The target is a flavin reductase like domain-containing protein.

Target sequence: MAFISTVSGEGIRNIAPYSCLMPILRPFDLICVASAKMRDTYVNIMETEEFVINLPGADMVEKVIPTASHVPPEIDEFELAGLEEKPSAKVTVPGIRGCYAWMECELHRIYEDTYMEVPYLLIVGKVVHLEVDDRIYNRNDGSWDTEAARPLMMVESDRGMHFCTVTDLKYFEPYGAMFPDGKDPLSWMYKEESP

Starting nanobody, numbered sequentially like the target: QVQLQESGGGLEQAGDSLRLSCAASGLTVSDYAMGWFRQAPGKEREFVAYIKPVTGITYYTNSVKGRFTISRDNAKNTVYLQMNSLKPEDTAVYYCARAIYRARLRREENYDYWGQGTQVTVSS

Every structure and binding outcome here comes from prediction, and none from measurement.

Versus the starting design, our first incumbent, the mutant carrying K52L, P53A, I57K and R102K is predicted to bind far worse. It has no reliable pose, so we can only read what it gives up. In the binder's CDR2, K52 hydrogen-bonds to the backbone of target E47, P53 rests against target E49, and I57 grazes the neighbouring helix. In CDR3, R102 forms salt bridges with target E49 and E106. Leucine cannot replace the lysine's hydrogen bond, but with four substitutions the blame cannot be assigned.

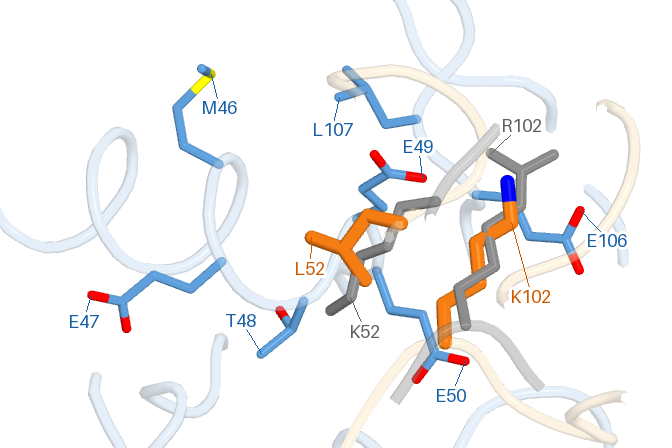
R102K and K52L near target E47, E49 and E106, with old side chains gray, new ones orange and target residues blue. These views use one predicted model apiece and draw its polar contacts as dashes; only those that persist from model to model count as bonds in the text.

Y101L, with the incumbent as reference, comes out far worse in the prediction. The CDR3 tyrosine lies against the target loop of K90, V91 and T92, and with leucine the model finds no dependable placement. Perhaps a shorter side chain with no polar tip serves this partly polar surface poorly.

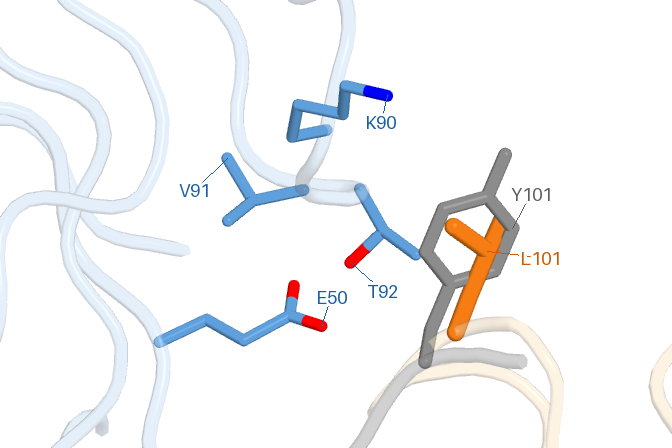
Y101L overlaid on the earlier pose, beside target K90, V91 and T92.

Consider I57V. Relative to the incumbent, predicted affinity is greatly lowered. Binder I57 only brushes M46 and E47 on the target helix, yet removing a single methyl group leaves the docking uncertain. Such slight contacts do not explain so large a loss.

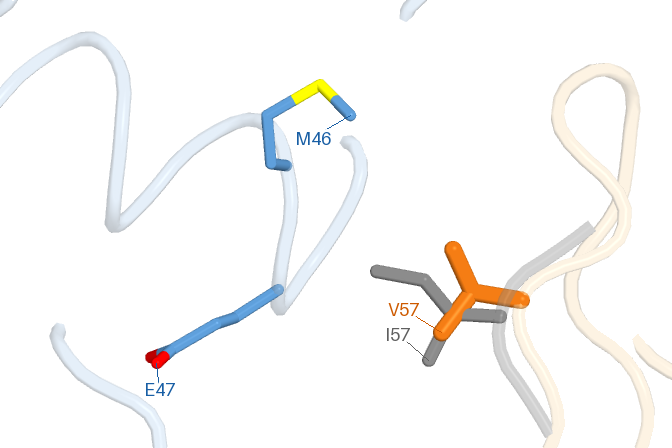
I57V overlaid on the earlier pose, beside target M46 and E47.

Given I57T, modelled binding drops sharply. Threonine keeps the branched shape of isoleucine but is smaller and brings a hydroxyl toward the same target helix. No convincing complex forms, so added polarity does not rescue a short side chain here.

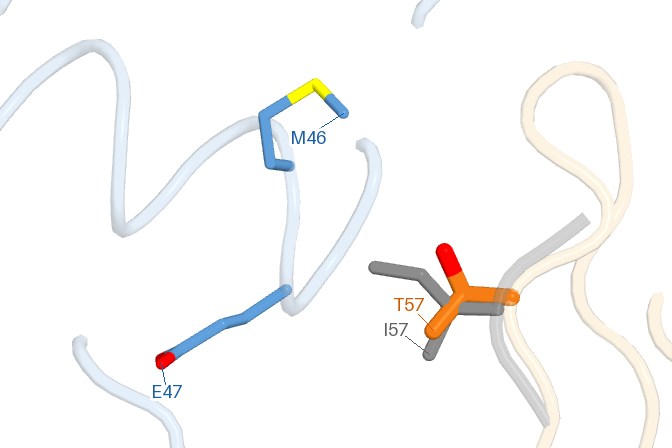
I57T overlaid on the earlier pose, next to target M46 and E47.

Against the incumbent, P53N, V54W, Y101F and R102N together are expected to bind far worse, with no settled pose. Binder V54 sits among target E49, L107 and H108, where tryptophan would need much more room. Asparagine at 102 forfeits both salt bridges, while the other substitutions remove the proline's constraint on CDR2 and the tyrosine's hydroxyl. Any of these could matter.

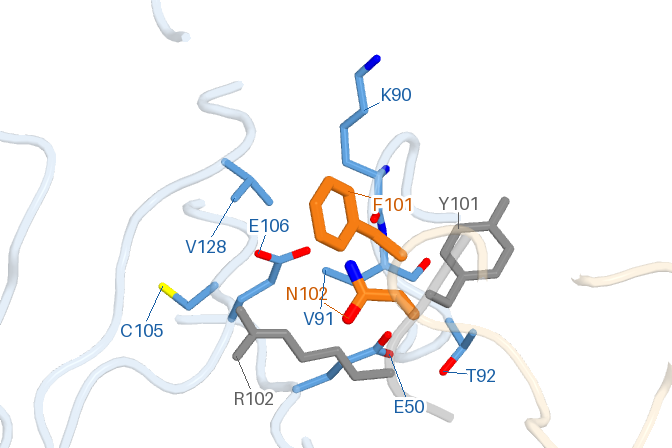
R102N and Y101F overlaid on the earlier pose, near target E50, K90, T92 and E106.

For K52H, V54Y, I57M and R104K, the computed comparison with the incumbent reads far worse. Histidine may not reach the target E47 backbone as lysine does, and tyrosine may crowd the valine's place beside target L107 and H108. The light contacts of binder I57 and of R104, which leans on target T92, also change. Without a trustworthy structure, these effects cannot be separated.

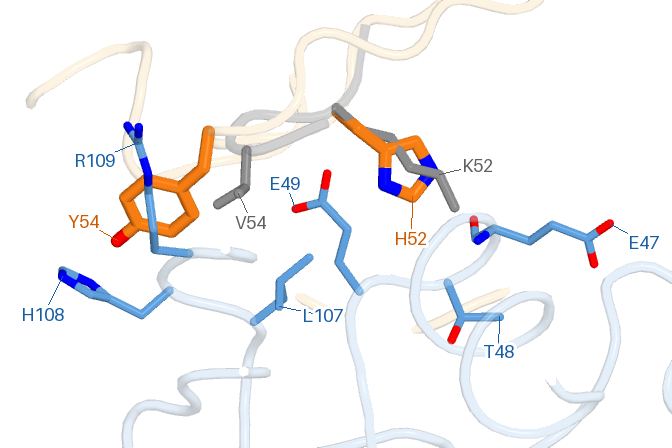
K52H and V54Y overlaid on the earlier pose, near target E47, E49, L107 and H108.

Take P53A, G56Y, I57K and A103Y. Predicted affinity falls well below the incumbent's, and no pose is credible. Binder G56 skims target E49, and A103 nestles against target T48 and T92. Replacing both with tyrosines could overfill the interface, though the altered proline and isoleucine are suspects too.

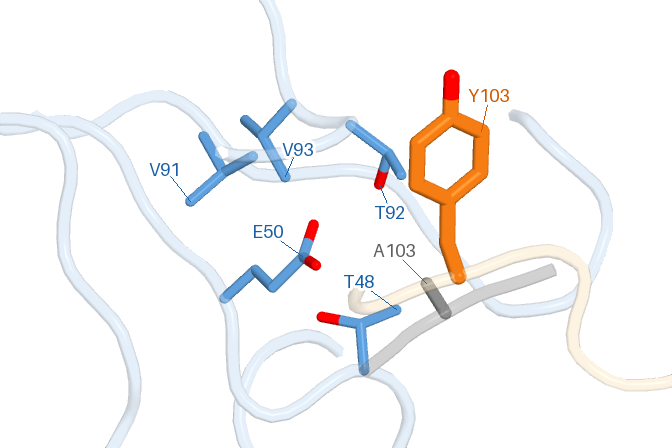
A103Y overlaid on the earlier pose, among target T48, E50, V91 and T92.

With R102K alone, predicted binding falls steeply and the placement becomes unreliable. Besides bridging target E49 and E106, the arginine hydrogen-bonds to the backbone of target L107, and its own backbone bonds to target E50. Lysine keeps the charge, so charge is apparently not enough. The broad guanidinium group probably matters because it can engage several acceptors at once.

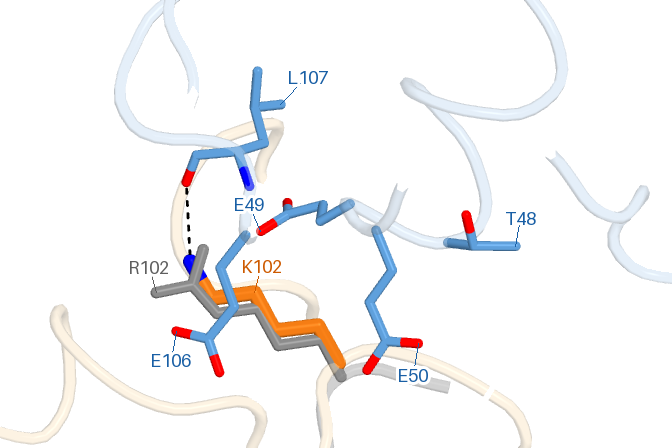
R102K beside target E49, E50, E106 and L107.

Compared with the incumbent, V54S is predicted to bind far worse. The valine's backbone hydrogen bond to target E49 is available to serine in principle, but its packing against target L107 and H108 would be much reduced. The model no longer settles on a complex, which suggests that the nonpolar bulk counts.

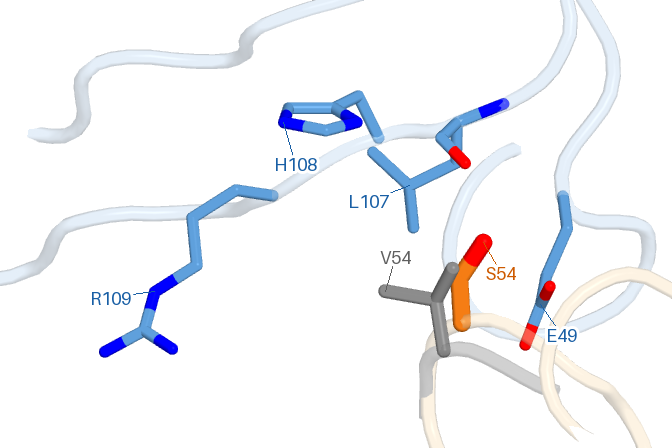
V54S overlaid on the earlier pose, beside target E49, L107 and H108.

K52L, R102G, R104G and N110S, set against the incumbent, give a far worse prediction and no usable pose. Three positive side chains disappear from a binder facing several glutamates, along with their contacts to target E47, E49, E106 and T92. Binder N110 has no consistent contact to lose. Removing R102 could suffice, given the lysine result, but this mutant does not isolate it.

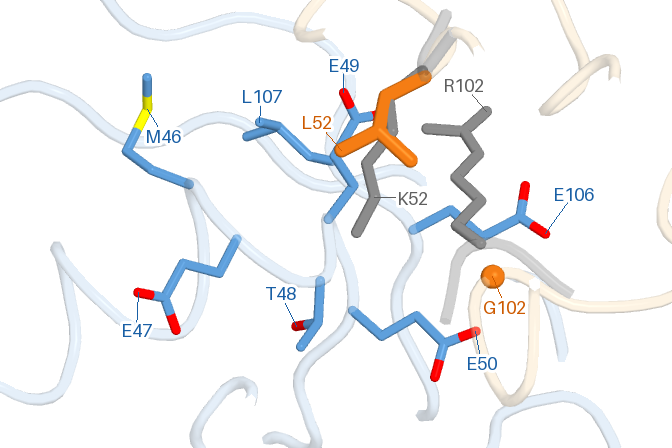
R102G and K52L overlaid on the earlier pose, near target E47, E49 and E106.

Now consider T55W, G56R, Y101M and R102Y. Expected affinity is much lower than the incumbent's, with the binding mode unresolved. Binder T55 packs against target M46 and hydrogen-bonds to target E49 through both backbone and side chain. Tryptophan lacks that hydroxyl and tyrosine at 102 lacks the charge, so E49 stands to lose two partners, whatever the changes at 56 and 101 add.

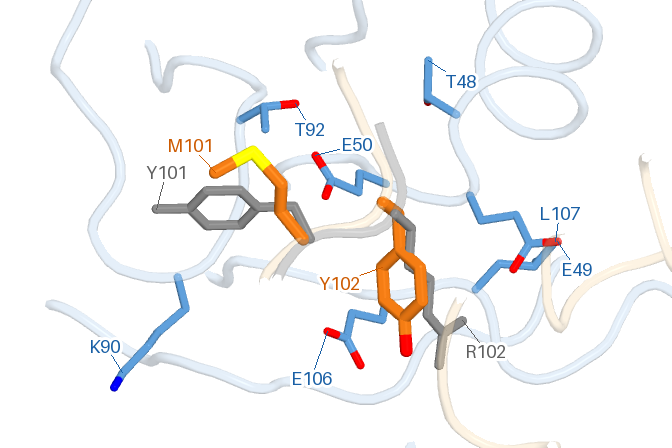
R102Y and Y101M overlaid on the earlier pose, near target E49, K90, T92 and E106.

Given K52R, I100D, Y101R and R104H, modelled binding rises, and this mutant becomes the incumbent. R52 hydrogen-bonds to the backbones of both target E47 and T48, where lysine reached only E47. R101 leaves the tyrosine's site on the K90 to T92 loop to form a salt bridge with target E106 and pack on target V128. D100 just grazes E106, where isoleucine made no lasting contact, and H104 keeps the contact with target T92.

Elsewhere, binder T55 gains a hydrogen bond to the target M46 backbone, while R102 loses its backbone bond to target E50 and A103 its packing on target T48. The new arginines plausibly suit this surface of carboxylates and carbonyls, but no substitution can be credited alone.

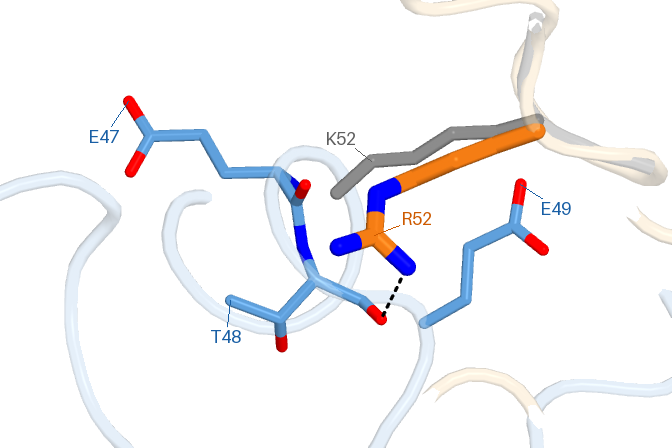
K52R beside target E47, T48 and E49.

Versus this new incumbent, T55V is computed to bind far worse, and its pose is doubtful. Valine has nearly the shape of threonine, with a methyl in place of the hydroxyl. That points to the side-chain hydrogen bonds, to target E49 and the M46 backbone, as the likely loss.

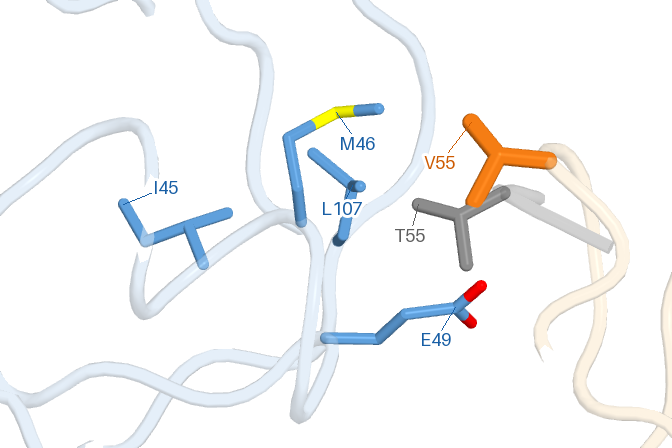
T55V overlaid on the earlier pose, near target I45, M46, E49 and L107.

V54I, T55H, D100K and R101K, with the incumbent as reference, are predicted far worse and yield no firm placement. The CDR2 substitutions enlarge two residues fitted closely around target E49 and remove the threonine hydroxyl. Both CDR3 lysines might seem to suit target E106, but they do not save the combination, and their own effects remain unknown.

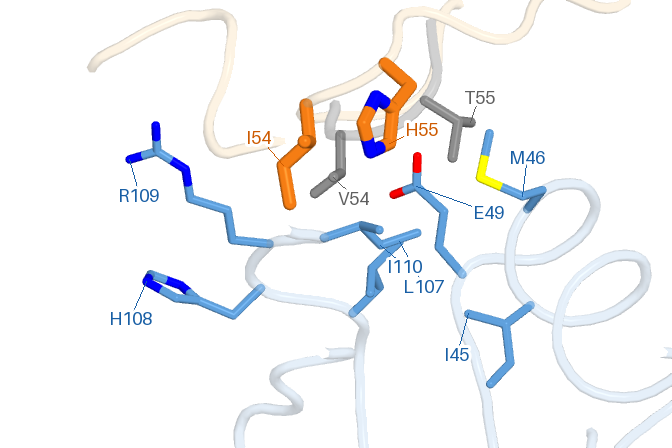
T55H and V54I overlaid on the earlier pose, near target M46, E49, L107 and H108.

Consider R52K, I57K, R101Y and H104Y. Predicted affinity is greatly lowered relative to the incumbent, without a dependable structure. The two reversions would surrender the bond to the target T48 backbone and one salt bridge to target E106. Because the residues beside target E47 and T92 change as well, this is no clean test of the arginines.

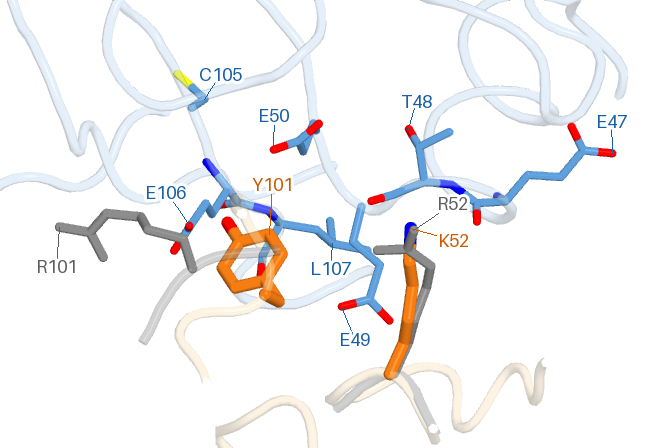
R52K and R101Y overlaid on the earlier pose, near target E47, T48 and E106.

With I57F, predicted binding rises, and the substitution is carried forward. Where isoleucine only brushed the target helix, phenylalanine packs properly against E47, and binder A103 picks up a contact with target V91. The ring probably has the reach and flat face to cover the glutamate's aliphatic stem, which valine and threonine lack.

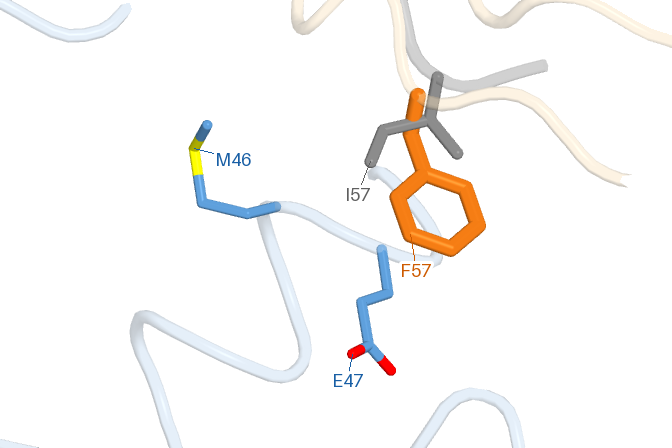
I57F beside target M46 and E47.

Against that incumbent, R52K, V54L, F57L and A103Y are expected to bind far worse, and the docking is uncertain. The mutant gives up the guanidinium and the ring at the target helix and enlarges the residue beside target L107. It also puts a tyrosine where binder A103 now packs on target V91 and bonds through its backbone to target E50. Lost contacts and crowding are both plausible.

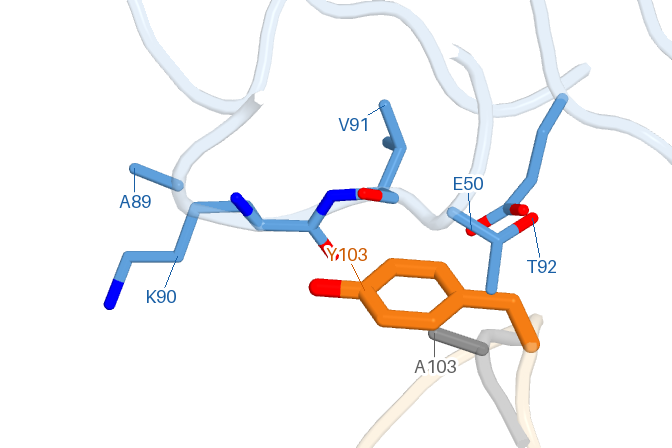
A103Y overlaid on the earlier pose, near target E50, K90, V91 and T92.

V54D, measured only by prediction against the incumbent, comes out far worse, with no stable placement. Aspartate puts a negative charge beside target E49 and removes the nonpolar surface facing target L107. Repulsion may contribute, but serine also fares badly, so lost packing is the likelier common cause.

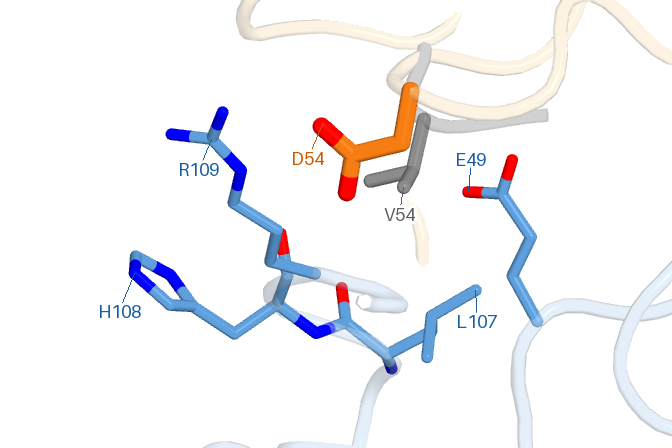
V54D overlaid on the earlier pose, beside target E49, L107 and H108.

The best design carries K52R, I57F, I100D, Y101R and R104H. It is predicted to bind far better than the start, with a confidently modelled interface.

Final sequence: QVQLQESGGGLEQAGDSLRLSCAASGLTVSDYAMGWFRQAPGKEREFVAYIRPVTGFTYYTNSVKGRFTISRDNAKNTVYLQMNSLKPEDTAVYYCARADRRAHLRREENYDYWGQGTQVTVSS

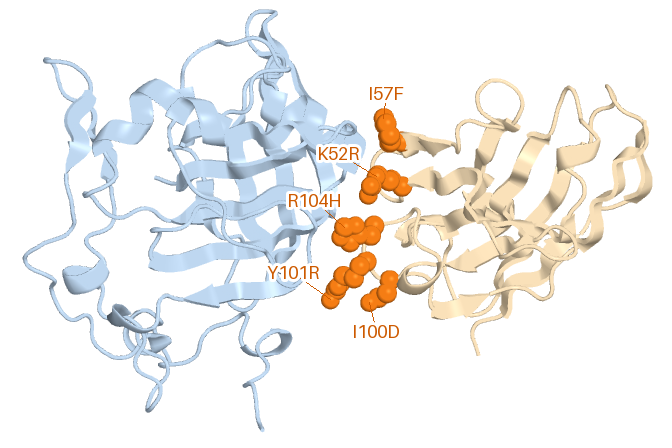
The final complex, with the target pale blue, the binder pale orange and side chains that differ from the start as orange spheres.

The predictions favor a binder that surrounds target E49 and E106 with hydrogen-bond donors and positive charge. Single substitutions support arginine at binder position 102 to bridge both glutamates, threonine at 55 for its hydroxyl, valine at 54 to pack against target L107 and H108, and phenylalanine at 57 to cover target E47. Arginines at 52 and 101, meeting the target's helix backbone and E106, are favored as part of a group with D100 and H104. Binder P53 and A103 supply compact packing, though neither is tested alone.

The predictions argue against lysine at 102, valine at 55, serine or aspartate at 54, small side chains at 57 and leucine at 101. Larger residues at 54, 55, 56 and 103 appear only in combinations that fare badly, so the case against them is weaker. On this surface, even a conservative substitution can cost the whole modelled pose.